Client: The target is a polymerase beta nucleotidyltransferase domain-containing protein from Bacteroidota. The site mixes greasy side chains with charged ones, so how does a binder cover the former without stranding the latter away from water?

Target sequence: MKELRLDIKPRAHITRYVFGSAVYSDTPSDIDVAIIYDRQYVSVEDAIAYRRALVNEMRVLNSMMIDAILLSMEEEMEMAFLENAKYLAF

Starting nanobody: QVQLQESGGGLVQAGGSLRLSCAASGTIVSFNMVGWYRQAPGKEREFVATIVGRTNTFYADSVKGRFTISRDNAKNTVYLQMNSLKPEDTAVYYCAVKANPGSTPTYWGQGTQVTVSS

This is the structural model for those sequences.
Amino acid sequence: MKELRLDIKPRAHITRYVFGSAVYSDTPSDIDVAIIYDRQYVSVEDAIAYRRALVNEMRVLNSMMIDAILLSMEEEMEMAFLENAKYLAF
Amino acid sequence: QVQLQESGGGLVQAGGSLRLSCAASGTIVSFNMVGWYRQAPGKEREFVATIVGRTNTFYADSVKGRFTISRDNAKNTVYLQMNSLKPEDTAVYYCAVKANPGSTPTYWGQGTQVTVSS
């Protein structure tokens, strides 16, 4: 597993996960992130801003391309992404 | 803003193959996440396969080794190649896309019926 700089400021009601080749490859070309937010407590606009800040910060910390998908909890339930992806929470 | 149309469903014998297509129209988009889901009568919709970002693919355990998700971005189309079909694969198959990272709606197709006879 690649050693990654994942010291990213947390936010209540938002969870973040690394998935894809960065979880299981020594030579990933990018870092894939899933960001899940609870719409009851975090507006869509704030979730979008959080994603932007996370992408910028992770890109600087790791010198790698960051691909981040943003899902509400309801979208995650519909798409079942986390149930079917290998990931690491951070 | 994005419209999805599934095609390629039908009736097939067990052991056979089908290829489903999901064509996106409307605004030209770069697919961020595309998935295939299925719902059999009387059951909850379940995950089948997804392609996320440029190269990440994931499959439900029940279809691994038999189904392959792929896409052709030039045609705004996603495919599900289904081989070695079993009667338990009988369901309505839906595609879903999240076209942009900041998009609030996930877009869903209308579904296409797949029926596998024993």
């Amino acid at each position: 597993m690649k050693e990654l700089r994942l010291d990213i400021k947390p936010r209540a009601h938002i969870t973040r996960y690394v998935f894809g080749s960065a979880v299981y490859s020594d030579t990933p070309s990018d870092i894939d992130v899933a960001i899940i937010y609870d719409r009851q407590y975090v507006s869509v606009e704030d979730a979008i801003a959080y994603r932007r800040a996370l992408v910028n910060e992770m890109r600087v910390l790791n010198s790698m391309m960051i691909d981040a998908i943003l899902l509400s909890m309801e979208e995650e339930m519909e798409m079942a992404f986390l149930e079917n992806a290998k990931y690491l929470a951070f | 803003q994005v419209q999805l149309q599934e095609s390629g469903g039908g009736l097939v014998q067990a052991g056979g193959s089908l290829r489903l297509s999901c064509a996106a129209s409307g605004t030209i988009v770069s697919f961020n996440m595309v998935g295939w889901y299925r719902q059999a009568p009387g059951k909850e919709r379940e995950f089948v396969a997804t392609i996320v970002g440029r190269t990440n693919t994931f499959y439900a355990d029940s279809v691994k080794g038999r189904f392959t998700i792929s896409r052709d971005n030039a045609k705004n189309t996603v495919y599900l190649q289904m081989n070695s079909l079993k009667p338990e694969d009988t369901a309505v198959y839906y595609c879903a896309v999240k076209a942009n990272p900041g998009s609030t709606p996930t877009y869903w197709g209308q579904g296409t019926q797949v029926t596998v006879s024993s």

Consultant: We can take that one design at a time. Every structure and outcome here is computed, and none comes from an experiment. Numbering is sequential along each chain, not an antibody scheme, and mutations are always in the binder.

Client: Take N56→V/F58→R/T106→I. On the target, our N56 touches F19 and hydrogen-bonds to D32, our F58 covers F19, F81 and A85, and our T106 touches M79 and hydrogen-bonds to E75. Would predicted binding be weaker than at the start, or stronger?

Consultant: Weaker, by prediction, with no reliable pose to inspect. Giving up two hydrogen bonds and a ring could explain it, but the effects can't be separated.

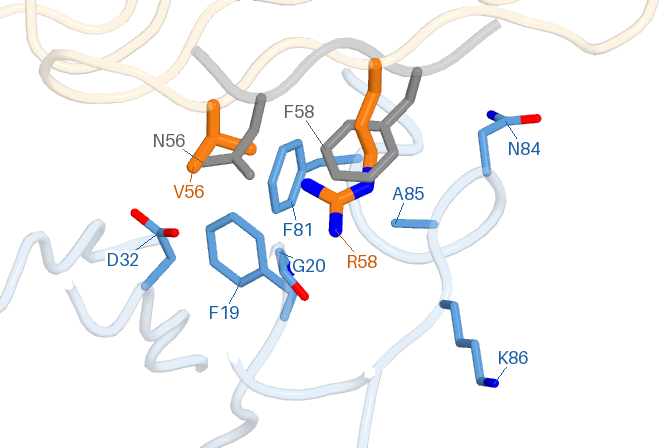
F58→R and N56→V are shown with old side chains gray, new ones orange, and target residues, including F19, D32 and F81, blue. Dashes in these pictures mark polar contacts in a single prediction; only those that persist from model to model count as bonds in the text.

Client: Verdict on G53→L/G102→L/T106→I? G53 in CDR2 has no steady partner, while in CDR3, G102 grazes target I48 and T106 meets target E75 and M79.

Consultant: Strongly beneficial in the model, so this becomes the working design. L53 nestles among target F19, D32, D67, A68 and I69. L102 meets target I48 and R51, and I106 lies against target E75, E78 and M79. Our W108 also gains a hydrogen bond to target E78. Added nonpolar burial probably helps, though no single mutation can take the credit.

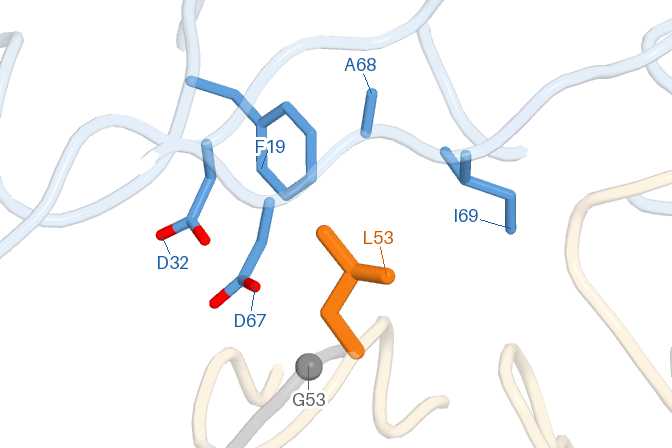
G53→L is shown with target F19, D32, D67, A68 and I69.

Client: Is this binder improved by L53→Y, replacing the leucine beside target F19 and I69?

Consultant: It appears not; predicted binding worsens sharply. No dependable pose emerges, perhaps because the long, rigid side chain doesn't fit.

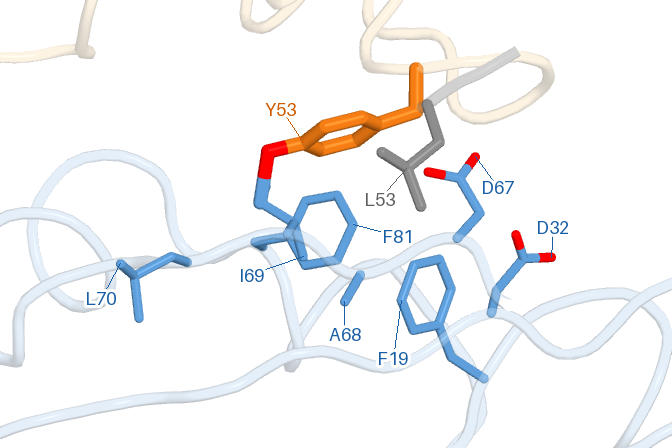
L53→Y is shown with target F19, D32 and I69.

Client: Can you tell me whether modelled binding gets worse or better with N56→D? The asparagine touches target F19 and hydrogen-bonds to target D32.

Consultant: Most likely neither, according to the model, so we keep asparagine. Aspartate still touches F19 but trades the hydrogen bond for a like charge near D32, and our V52 and L53 lose some packing. The contacts don't explain why that is tolerated.

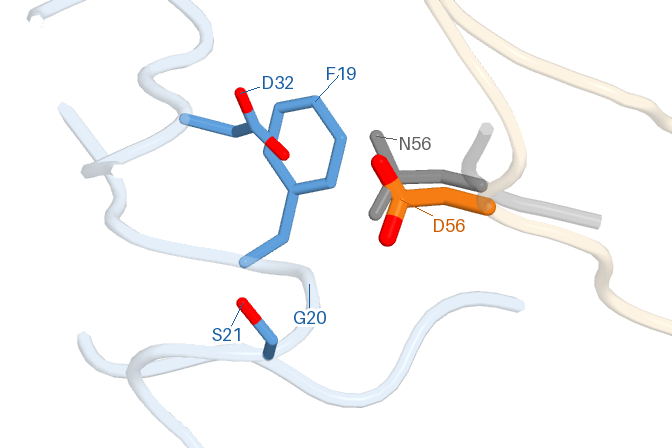
N56→D is shown with target F19 and D32.

Client: Does M33→W do anything to computed binding at all? This CDR1 methionine rests on target I69, M79 and F81.

Consultant: Yes, it is predicted to weaken it greatly, leaving the pose uncertain. A bulky indole probably can't follow this hydrophobic surface as flexible methionine does.

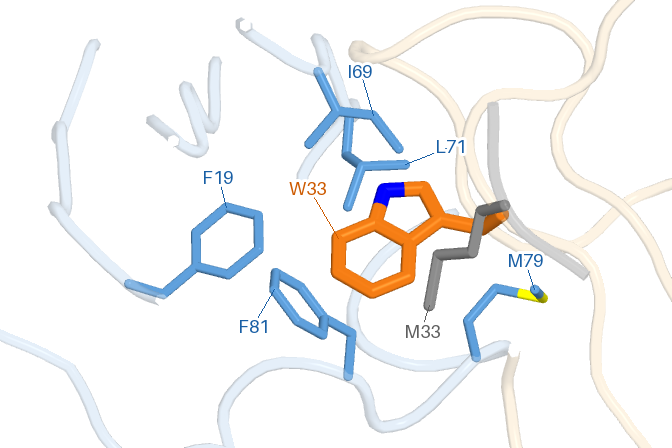
M33→W is laid onto the earlier design's pose, beside target I69, M79 and F81.

Client: Is M33→Y/V52→Y/L53→F predicted to bind more weakly than the working design, or more strongly? All three current residues touch target I69, and V52 also meets target F19 and F81.

Consultant: Much more weakly, by prediction, with no convincing pose. Three new rings may overcrowd one patch.

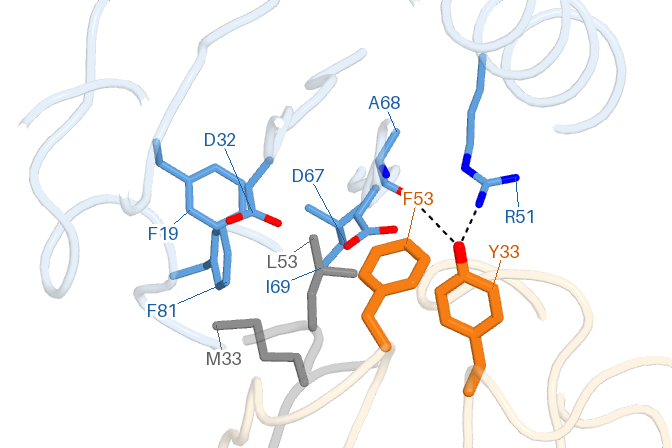
L53→F and M33→Y are shown with target F19, I69 and F81.

Client: Verdict on F58→R alone, removing the ring from target F19, F81 and A85?

Consultant: Detrimental, as modelled. Arginine touches target N84 and A85 but leaves both phenylalanines, which suggests that the aromatic packing matters.

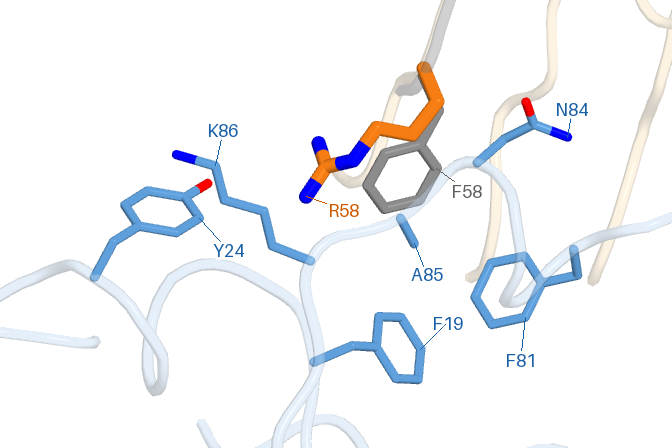
F58→R is shown with target F19, F81, N84 and A85.

Client: Is the binder improved by T104→S? This CDR3 threonine now only brushes target E75.

Consultant: It appears so; predicted binding improves, and serine joins the working design. It also just brushes E75, while our L102 gains contact with target L70. Losing a methyl group may let the loop settle, but serine's own contacts don't explain the gain.

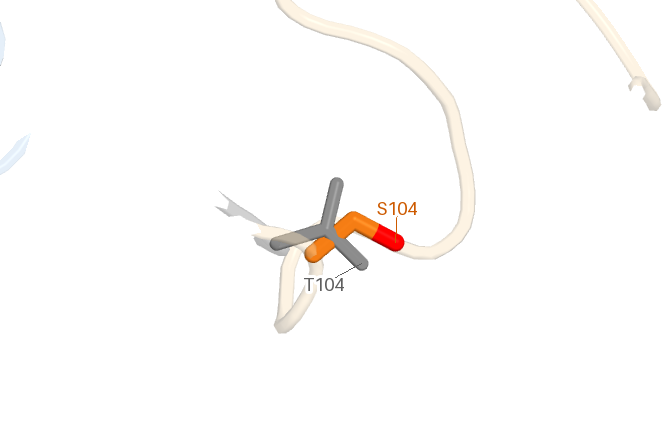
T104→S is shown with no target residue close enough to draw.

Client: Does predicted binding get worse or better with K98→F? This CDR3 lysine lies against target L71 and forms a salt bridge with target E75.

Consultant: Worse, the model suggests. The ring touches target I69, L71 and E75, but the salt bridge goes, and our L102 loses target R51 and L70. The new packing apparently can't repay those losses.

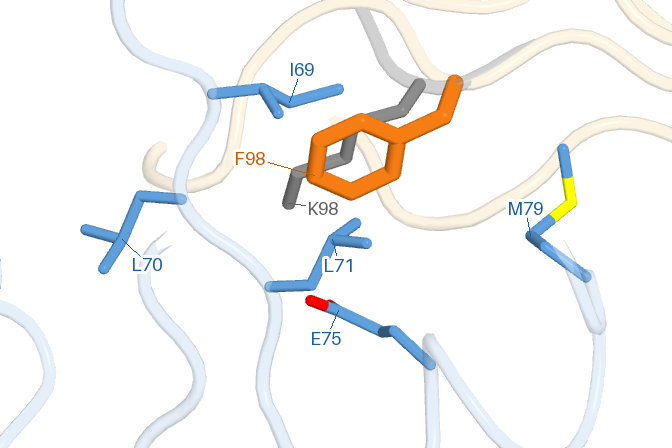
K98→F is shown with target I69, L71 and E75.

Client: Is M33→F/L53→M/K98→Q expected to do anything to binding? M33 and L53 share target I69, and K98 pairs with target E75.

Consultant: Yes, computed binding falls steeply, and no pose is trustworthy. Reshaping the hydrophobic contacts while removing a charge may be too much together.

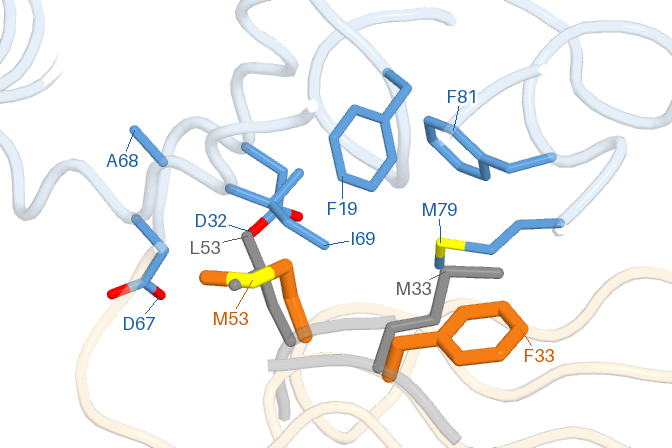
L53→M and M33→F are shown with target F19, I69 and M79.

Client: Would V52→T make predicted binding weaker or stronger? The valine sits against target F19, I69 and F81.

Consultant: Far weaker in the prediction, without a settled pose. Threonine is nearly the same shape, so the likely cost is putting a hydroxyl among nonpolar neighbours.

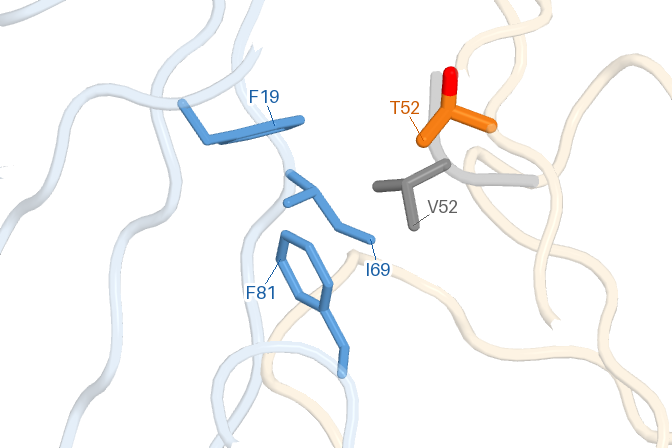
V52→T is laid onto the earlier design's pose, beside target F19, I69 and F81.

Client: Verdict on K98→Y, replacing the lysine at target L71 and E75?

Consultant: Detrimental, by prediction. Tyrosine hydrogen-bonds to target E75 and the backbone of target L70, yet our L102 again loses target R51 and L70. Both rings tried here remove the charge and disturb that packing, and either effect could be responsible.

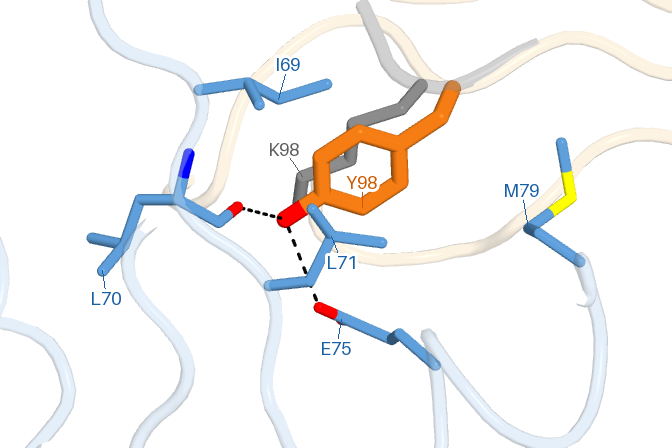
K98→Y is shown with target I69, L70 and E75.

Client: Is the binder improved by L53→F/L102→F/S104→N? L53 lies by target F19 and D32, L102 touches target I48, R51 and L70, and S104 skims target E75.

Consultant: It appears not; modelled binding worsens. F53 loses target D32, F102 loses target L70, and N104 stays peripheral. Our N32 and V52 also come off target I69, so the larger residues may displace their neighbours.

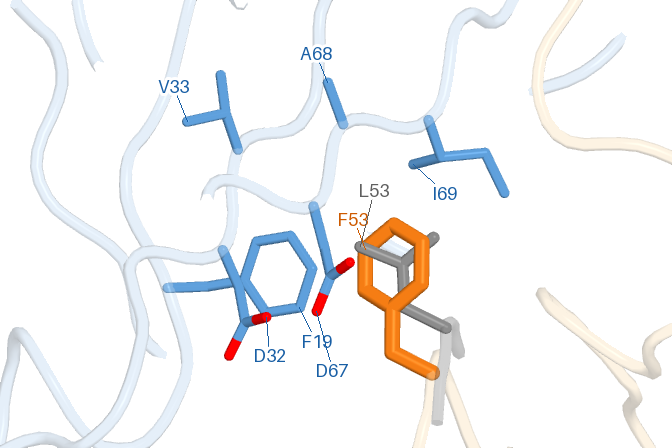
L53→F is shown with target F19, D32 and I69.

Client: Can you tell me whether F58→Y makes computed binding worse or better? That is the ring on target F19, F81 and A85.

Consultant: Better, by prediction, and the working design takes it. Tyrosine keeps those contacts and adds target N84, so it probably preserves the aromatic packing while offering a polar edge to a polar neighbour.

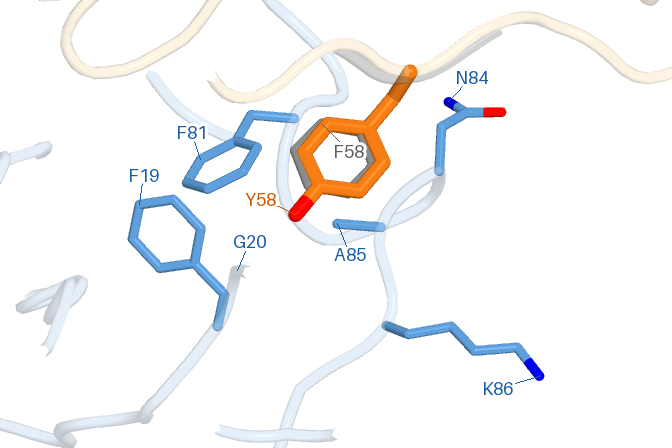
F58→Y is shown with target F19, F81, N84 and A85.

Client: Does L53→M/N56→V/Y58→F change modelled binding at all? All three current residues touch target F19, and N56 hydrogen-bonds to target D32.

Consultant: Yes, it is expected to weaken it greatly, and the pose is unresolved. Undoing the tyrosine plausibly contributes, but the other two mutations' shares are unknown.

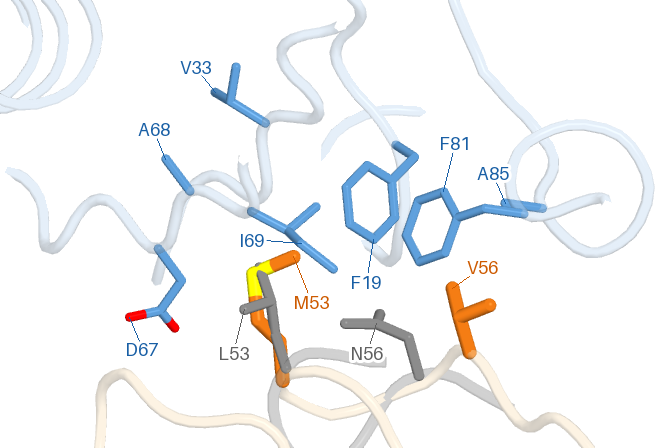
L53→M and N56→V are shown with target F19, D67 and I69.

Client: Would L53→F alone be expected to weaken binding or strengthen it? The leucine contacts target F19, D32, D67, A68 and I69.

Consultant: Weaken it, as computed. The ring keeps those partners, but our V52 loses target I69, our Y58 loses target F19, and our L102 loses target I48. Making room for it seems to loosen the fit elsewhere.

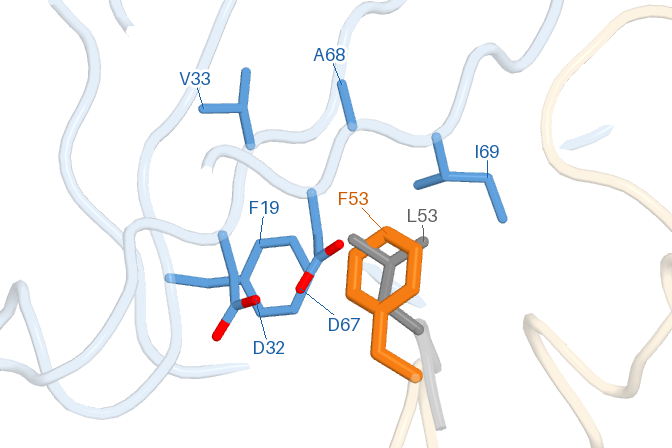
L53→F is shown with target F19, D32, D67, A68 and I69.

Client: Verdict on L53→P, at that same spot by target F19 and I69?

Consultant: Severely detrimental in the model, with no credible pose. Proline has less reach and constrains the backbone, and either could spoil the loop's fit.

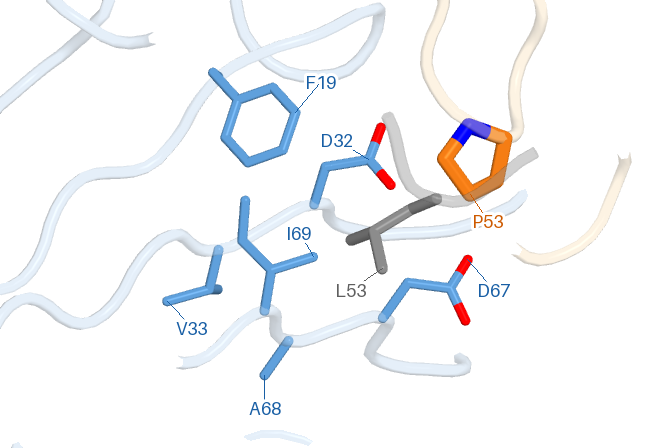
L53→P is shown with target F19, D67 and I69.

Client: Is the binder improved by L53→I, an isomer of the leucine that reaches target A68 and I69?

Consultant: It appears not; predicted binding is far worse. Isoleucine keeps target F19, D32 and D67 but misses A68 and I69, and our Y58 loses target F19. Where the side chain branches seems to matter even at equal size.

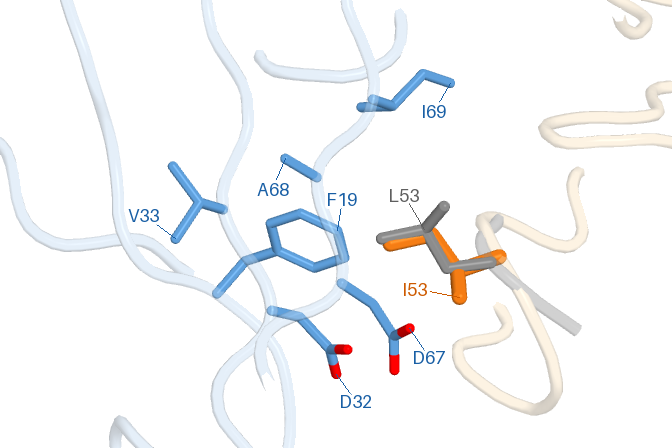
L53→I is shown with target F19, A68 and I69.

Client: Does modelled binding get worse or better with N32→H/L53→M/Y58→F? Our N32 and L53 both touch target I69, and Y58 reaches target N84.

Consultant: Much worse, by prediction. H32 only grazes target I69, M53 misses it, and F58 gives up target N84. Our K98 also loses packing against target E75. These losses probably add up, though no one mutation can be blamed.

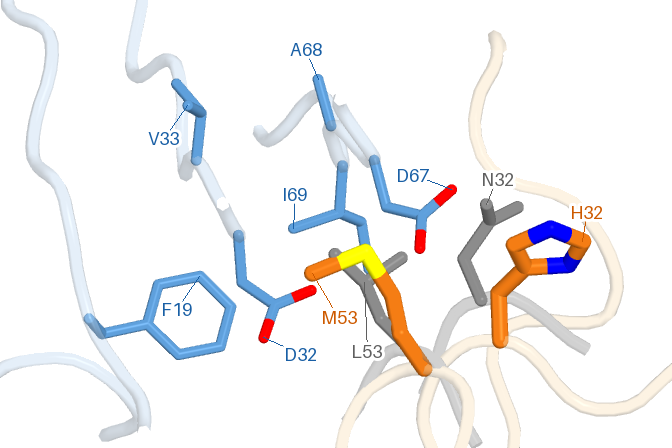
L53→M and N32→H are shown with target F19, A68 and I69.

Client: Which design comes out best overall?

Consultant: The one carrying G53→L/F58→Y/G102→L/T104→S/T106→I. It is predicted to bind far better than the start, with a confidently modelled interface.

Its sequence: QVQLQESGGGLVQAGGSLRLSCAASGTIVSFNMVGWYRQAPGKEREFVATIVLRTNTYYADSVKGRFTISRDNAKNTVYLQMNSLKPEDTAVYYCAVKANPLSSPIYWGQGTQVTVSS

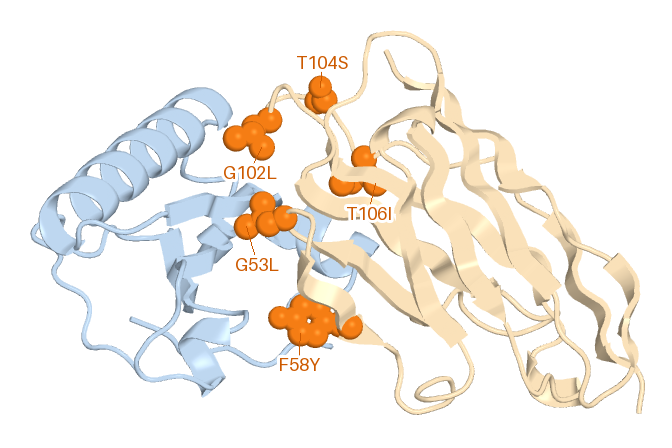
The whole final complex is shown with the target pale blue, the binder pale orange, and side chains that differ from the start as orange spheres.

Client: So what does this target want from a binder?

Consultant: The predictions favor closely fitted nonpolar side chains over target F19, I69, M79 and F81. On the binder, that means flexible methionine at 33, valine at 52, leucine at 53 and a ring at 58, preferably tyrosine. They also favor lysine at 98 against target E75 and a small serine at 104. Leucine at 102 and isoleucine at 106 extend the packing, although their separate benefits are unknown, and position 56 accepts asparagine or aspartate.

They argue against rings at binder positions 33, 53 and 98, polar threonine at 52 and arginine at 58. Hydrophobicity alone isn't enough at 53, where proline and even isoleucine are predicted to fall far short of leucine.